# Fitting a minibinder to IAA acetyltransferase

This site on bacterial IAA acetyltransferase mixes exposed hydrophobic side chains with charged residues and loop backbone. A binder has to cover the greasy surface while finding partners for any polar groups it hides from water.

Target sequence: MDIVHVRSHKKIWLPLLLVGDESEAMIDRYLERGELFVLHDPDARGLCVVTRESGGVAEIKNLAVAAAWRRRGYGKALIEFVCARYASSCHSLQLGTGEVPSTLAFYRACGFVPFDRIPAFFTRNYPRPIVEEGVLLRDMVYLRRRLSAGR

Starting minibinder, 92 residues: MRESLRELVERLAERARRSGEDPLEKAIRLYRELFAAVSERFAELGGEERAEAKKKVADSSLRFANAGSDFDFEEVVREALRVADELDRRRR

Co-folded model of the target and the binder:
């Protein structure tokens, strides 16, 4: 298993990025300034995009695993890689997501805890309603995890 | 009268062949447009069917993304036609 930092031609991965975030316009806000990581085992099976925010905070903007390879630990492997990579320069890792029970359960199992909420984020920022697993996305829930043990 | 996904891919491929773009840019454009069409057409079938169709297109795109510089645009078109045919059969 190998996780590669992709620095060019990031739009090759657009169909998988769109599974992680439904709007190319939203992806365009972070794809170029973010670091794109693609997981291979041996072929590409998942990706994430991470940005550095102010105050020593890293943020996952996109996380997606190819549907054929889900529930095999690849999402957690990407998260653990990101935690290790950013621990020397950031003190926390955060993300915003829709209030989908399976998604929230996944992140809780990865050590994230809820800490903030943006009301009506998905209804205000996406041109069409987004429904996932029968849930109409409205608020964005922010979750975070510490990156350094003494903090 | 409605264009099948296969017919859409054939039309997109024809346009790409005339574009003069390099093979990688042609592949990216083809899959962007196919993904958008699938997302729109499956909107009426409910969230789970639409999500499954979008995932099949995304997984299909990994074949050319994994090929790197050695891929052939006509092989990309063949794969796009394969997934389009599958999705055309799954519609009611």
């Amino acid at each position: 298993m190998d996780i590669v930092h992709v620095r060019s031609h990031k739009k090759i991965w657009l169909p998988l990025l769109l599974v992680g975030d439904e709007s190319e316009a939203m992806i365009d806000r972070y794809l170029e300034r973010g670091e794109l990581f693609v997981l291979h085992d041996p072929d590409a099976r998942g990706l994430c995009v991470v940005t550095r925010e102010s105050g020593g905070v890293a943020e996952i903007k996109n996380l997606a695993v190819a549907a054929a390879w889900r529930r095999r630990g690849y999402g957690k492997a990407l998260i653990e890689f990101v935690c290790a990579r950013y621990a020397s320069s950031c003190h926390s890792l955060q993300l915003g997501t829709g209030e989908v029970p399976s998604t929230l359960a996944f992140y809780r199992a990865c050590g994230f805890v809820p800490f903030d909420r943006i009301p009506a984020f998905f209804t205000r920022n996406y041109p069409r309603p987004i429904v996932e697993e029968g849930v109409l996305l409205r608020d964005m829930v922010y979750l975070r995890r510490r990156l350094s043990a003494g903090r | 009268m409605r264009e099948s996904l296969r017919e859409l891919v054939e039309r997109l491929a024809e346009r790409a062949r005339r574009s003069g773009e390099d093979p990688l840019e042609k592949a990216i454009r083809l899959y962007r447009e196919l993904f958008a069409a699938v997302s729109e057409r499956f909107a009426e079938l409910g969230g789970e069917e639409r999500a499954e169709a979008k995932k099949k297109v995304a997984d299909s795109s990994l074949r050319f993304a994994n090929a790197g510089s050695d891929f052939d645009f006509e092989e990309v078109v063949r794969e796009a036609l394969r997934v389009a045919d599958e999705l055309d059969r799954r519609r009611r």

All structures and binding outcomes here are computed predictions, not measurements. Each variant is made from, and compared with, the running best. Residues belong to the binder unless marked as the target's.

## The end of helix 3 and its neighbours

Should I expect A65R/N66Y to boost binding?

Result: No, expect a large decline. In the starting helix 3, A65 rests against target W13, and N66 hydrogen-bonds to the backbone of target A44. The variant has no reliable pose, perhaps because the larger side chains crowd this corner.

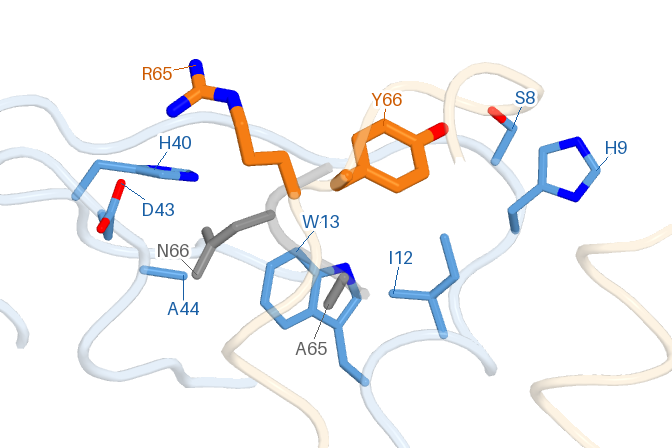
A65R/N66Y overlaid on the earlier pose near target W13 and A44, with old side chains gray, new ones orange and target residues blue. Each close-up shows one of several predicted models, with close polar atoms joined by dashes; the description keeps to bonds found in a majority of the models.

In which direction does N66D/S69E push binding?

Result: Upward, in the prediction, and both edits enter the running best. D66 trades the backbone bond for a hydrogen bond to target H40 and touches target W13. Loop position 69, previously unengaged, bonds to target H9. Carboxylates suit histidine partners, though either edit could explain the gain.

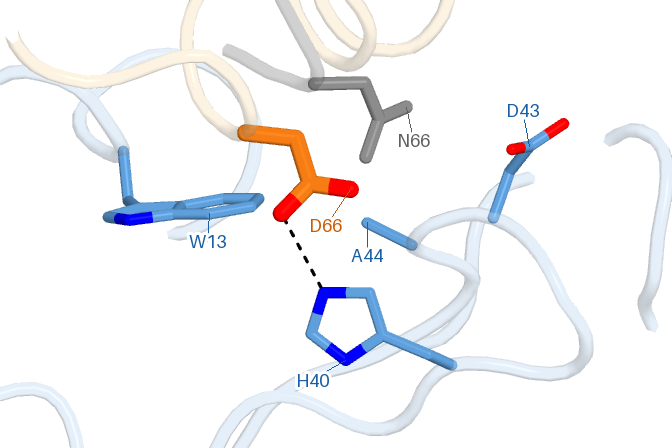
N66D beside target W13, H40, D43 and A44.

## Across helices 2 and 3

Does I28A/A65V make a better binder, a worse binder or an equivalent one?

Result: A far worse predicted binder, with no dependable placement. I28 on helix 2 ordinarily covers target K11 and I12, while A65 fits against target I12 and W13. Trimming the first may leave a gap, and branching the second may cause a clash.

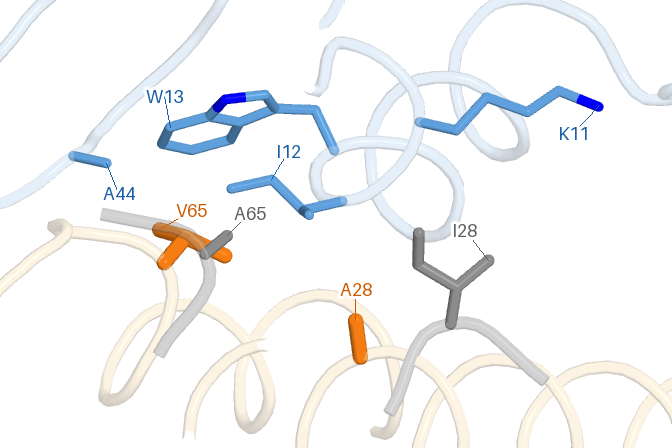
I28A/A65V near target K11, I12 and W13.

Does the I28Q/D59Y variant gain or lose affinity for the target?

Result: It loses much of its predicted affinity, and its pose is uncertain. Glutamine puts a polar group where I28 meets target I12. Tyrosine replaces the compact D59 carboxylate, which hydrogen-bonds to the backbone of target A67 and A68. Either change could be costly.

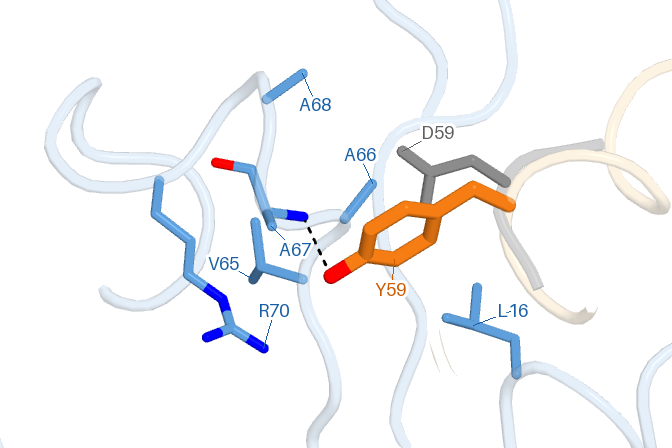
D59Y beside target A66, A67 and A68.

If you try L62M/D66I, what outcome for binding do you anticipate?

Result: A steep predicted decline, without a convincing complex. In the running best, L62 lies against target W13 and L16, and D66 bonds to target H40. Isoleucine's side chain cannot make that bond, and flexible methionine may fill leucine's space less snugly.

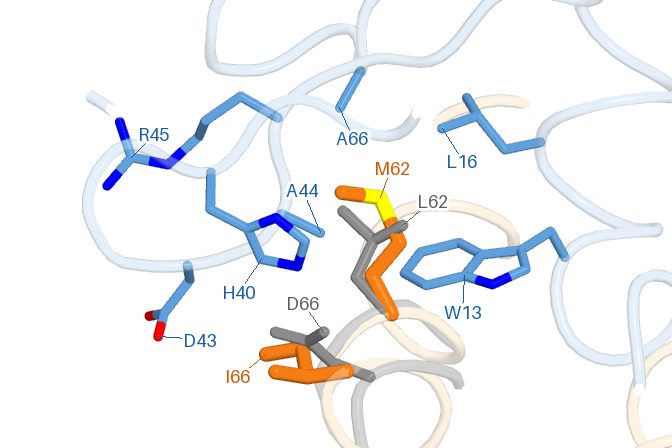
L62M/D66I near target W13, L16 and H40.

So if I introduce R32L/K54Y, does binding go down?

Result: Yes, modelled binding drops sharply, and no trustworthy pose emerges. R32 on helix 2 normally forms a salt bridge with target E24, as K54 on helix 3 does with target E22. Removing both positive charges plausibly explains the drop.

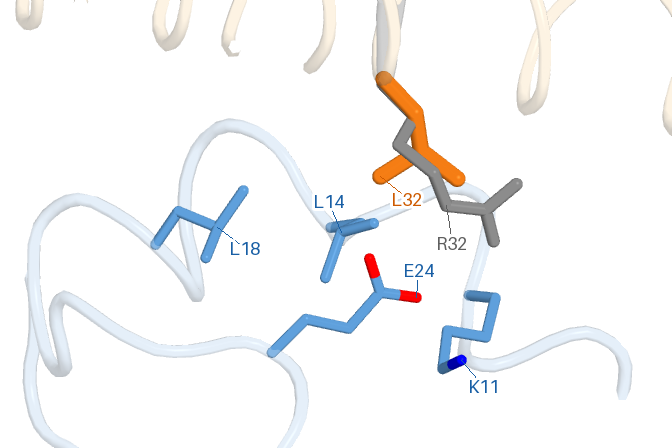
R32L overlaid on the earlier pose near target K11, L14, L18 and E24.

## The beginning and middle of helix 3

Should I expect G47P/K54R to boost binding?

Result: Yes, a boost is predicted, and both edits carry forward. P47 meets target V131, where glycine has no steady contact. R54 keeps the salt bridge to target E22 and adds a hydrogen bond to the backbone of target L18. Arginine's broad guanidinium can serve both partners, although its share of the gain is unknown.

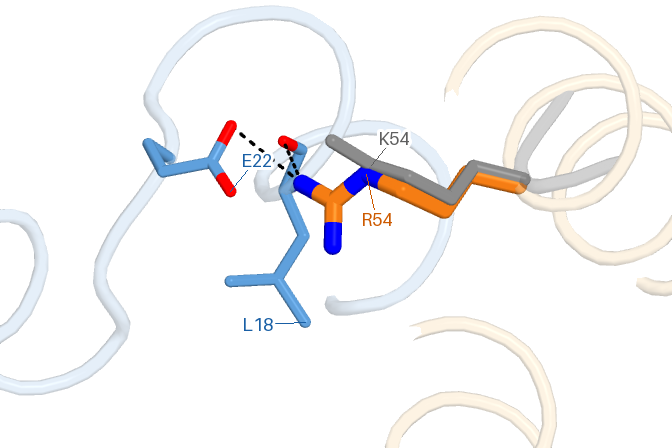
K54R beside target L18 and E22.

In which direction does R54E/A58G push binding?

Result: Steeply downward in the model, with no settled pose. Glutamate replaces the arginine paired with target E22, probably turning attraction into repulsion. Glycine also removes the methyl group that A58 sets against target P15 and L16.

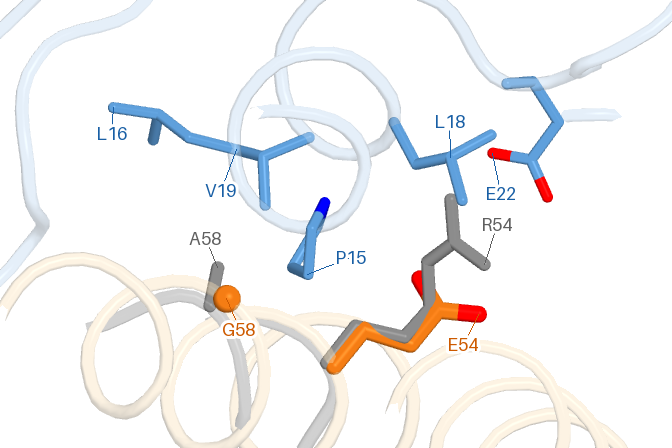
R54E/A58G overlaid on the earlier pose near target P15, L16 and E22.

Is R50Y/A58G a better binder, a worse binder or equivalent?

Result: A much worse predicted binder. Y50 hydrogen-bonds to target E22 in place of arginine's salt bridge, and R54 loses its bridge too. G58 only grazes target P15, L16 and V19, while L62 loses contact with target W13 and L16. Both charge pairing and packing appear to suffer.

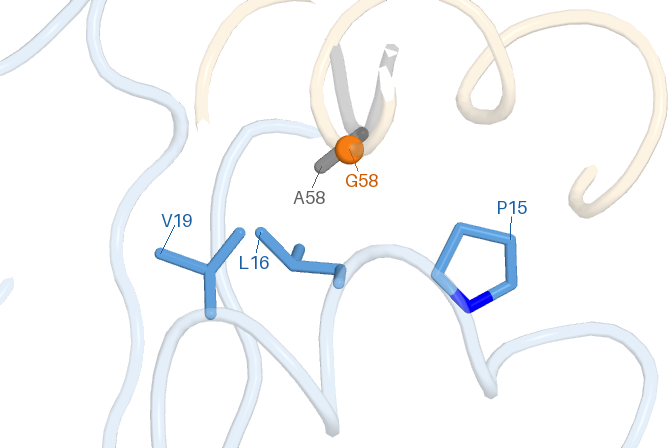
A58G beside target P15, L16 and V19.

Does R54W/D59Y gain or lose affinity?

Result: It loses heavily in computed affinity and cannot be placed reliably. Bulky aromatics replace R54, the partner of target E22 and L18, and D59, the partner of target A67 and A68. The rings probably cannot reproduce those polar links.

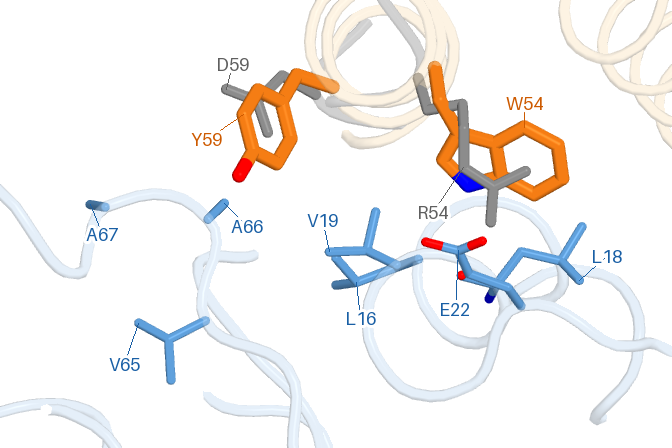
R54W/D59Y near target L18, E22, A66 and A67.

If you try K55N/A58G, what outcome do you anticipate?

Result: Essentially no predicted change, so the running best stands. K55 sits near the like-charged target R70, whereas N55 hydrogen-bonds to it. G58 again makes scant contact, and L62 loses target W13. A polar gain may be offsetting looser packing.

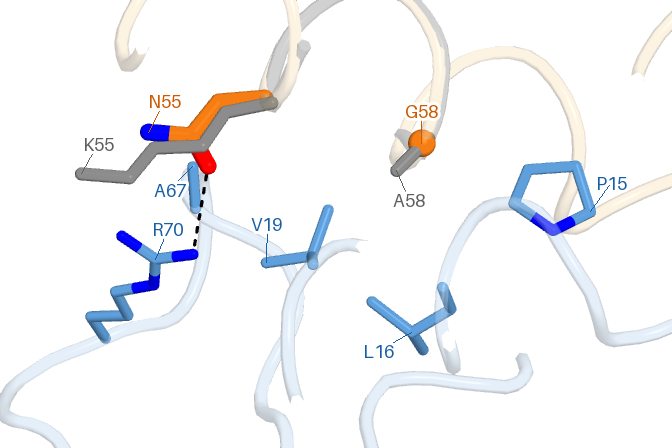
K55N/A58G near target P15, L16, A67 and R70.

So if I introduce K55R/D59H, does binding go down?

Result: Yes, predicted binding drops. Of lysine's contacts with target V19, A67 and R70, R55 keeps only the alanine. H59 merely brushes the target loop and lacks aspartate's backbone hydrogen bonds, a plausible contributor to the loss.

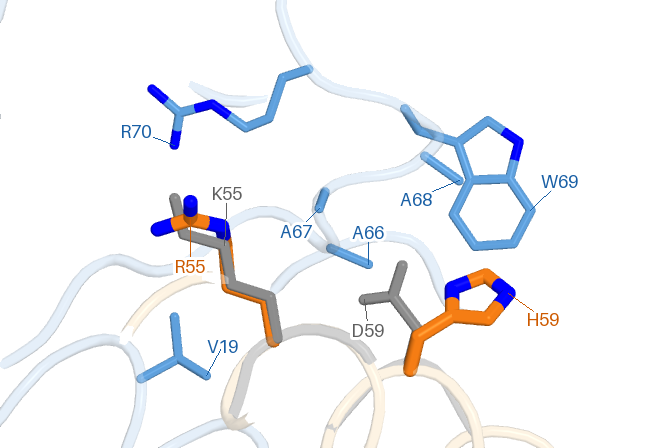
K55R/D59H near target A67, A68 and R70.

## Helix 2 alongside helix 3

Should I expect R32Y/D66E to boost binding?

Result: No, expect a large decline. Y32 exchanges the salt bridge with target E24 for a hydrogen bond. E66 still bonds to target H40, but the longer acid lies close to target D43, and L62 loses target L16. Lost attraction and added repulsion may both matter.

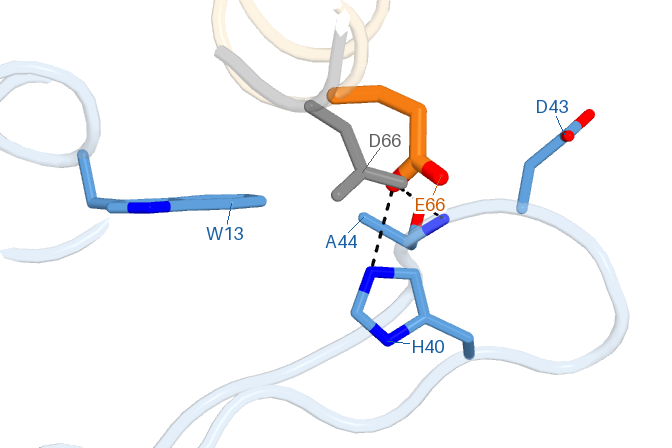
D66E beside target W13, H40, D43 and A44.

In which direction does F35V/S61Y push binding?

Result: Far downward, by prediction. V35 loses phenylalanine's contacts with target P15 and L18. Y61 keeps serine's contact with target P15 and bonds to the backbone of target I12, yet L24, I28 and Y31 each lose a contact. This suggests that helix 2 sits less well.

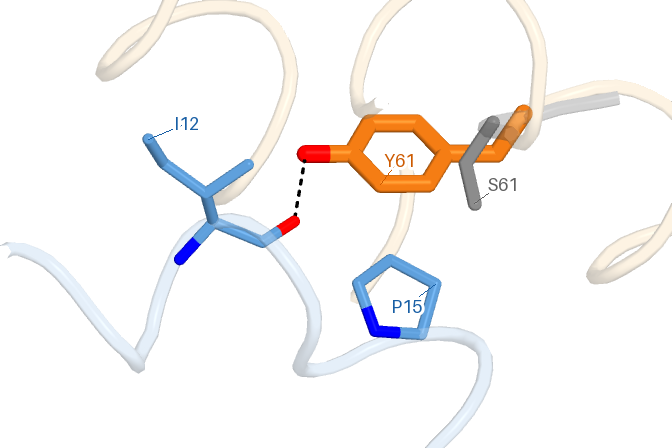
S61Y beside target I12 and P15.

Is L24I/K55N a better binder, a worse binder or equivalent?

Result: A better predicted binder, which becomes the running best. I24 keeps leucine's contacts with target H9 and I12. N55 again replaces repulsion from target R70 with a hydrogen bond, this time with A58 intact. F35 also reaches target V19, and F71 reaches target I12. Charge relief probably helps, but I24 may contribute.

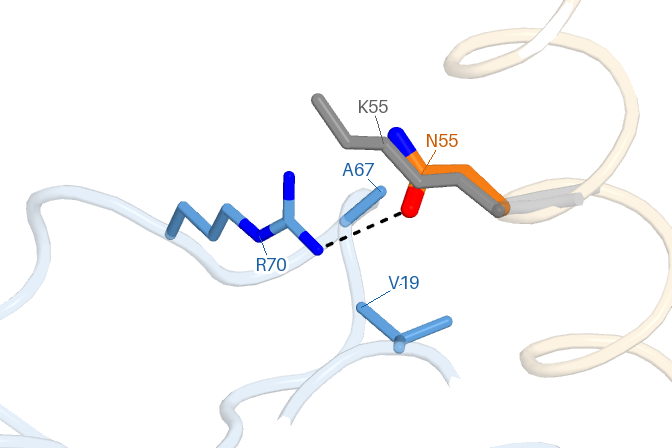
K55N beside target V19, A67 and R70.

Does R32H/R50V gain or lose affinity?

Result: It loses predicted affinity. H32 still touches target L14 but offers target E24 a hydrogen bond instead of a salt bridge. V50 gives up target E22, and R54 loses its bond to target L18. Weaker charge pairing is again a likely cause.

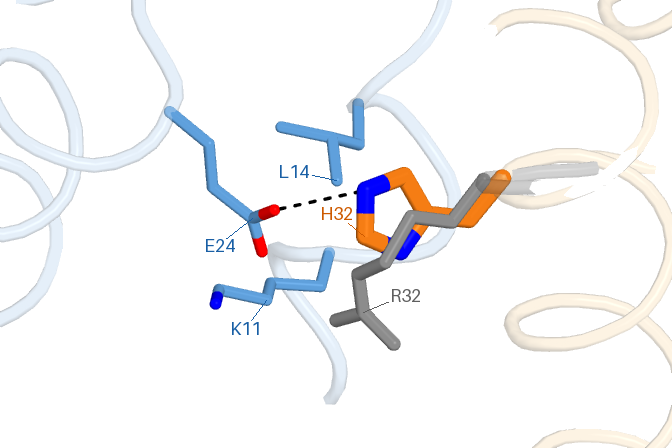
R32H beside target K11, L14 and E24.

## The whole interface

The overall best carries L24I/G47P/K54R/K55N/N66D/S69E. Its interface is confidently modelled, and it is predicted to bind far better than the start.

Final sequence: MRESLRELVERLAERARRSGEDPIEKAIRLYRELFAAVSERFAELGPEERAEARNKVADSSLRFADAGEDFDFEEVVREALRVADELDRRRR

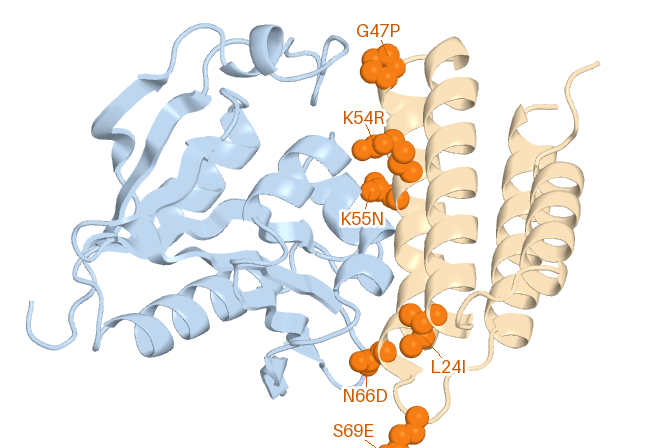
The final complex, with the target pale blue, the binder pale orange and side chains that differ from the start as orange spheres.

Because the edits come in pairs, preferences at single positions are inferences. The predictions favor hydrophobic cover for the target helix from I12 to V19, supplied by binder I24, I28, F35 and L62, with small alanines at 58 and 65. P47 adds a nonpolar contact with target V131.

Around that core, they favor arginines at 32, 50 and 54 facing target E24 and E22, and neutral N55 beside target R70. Short acids suit position 59, against the target's loop backbone, and position 66, against target H40. E69 is less certain, since its hydrogen bond is absent from the final complex. The predictions argue against removing the salt bridges, shrinking I28 or F35, and enlarging the side chains at 59, 61, 65 or 66.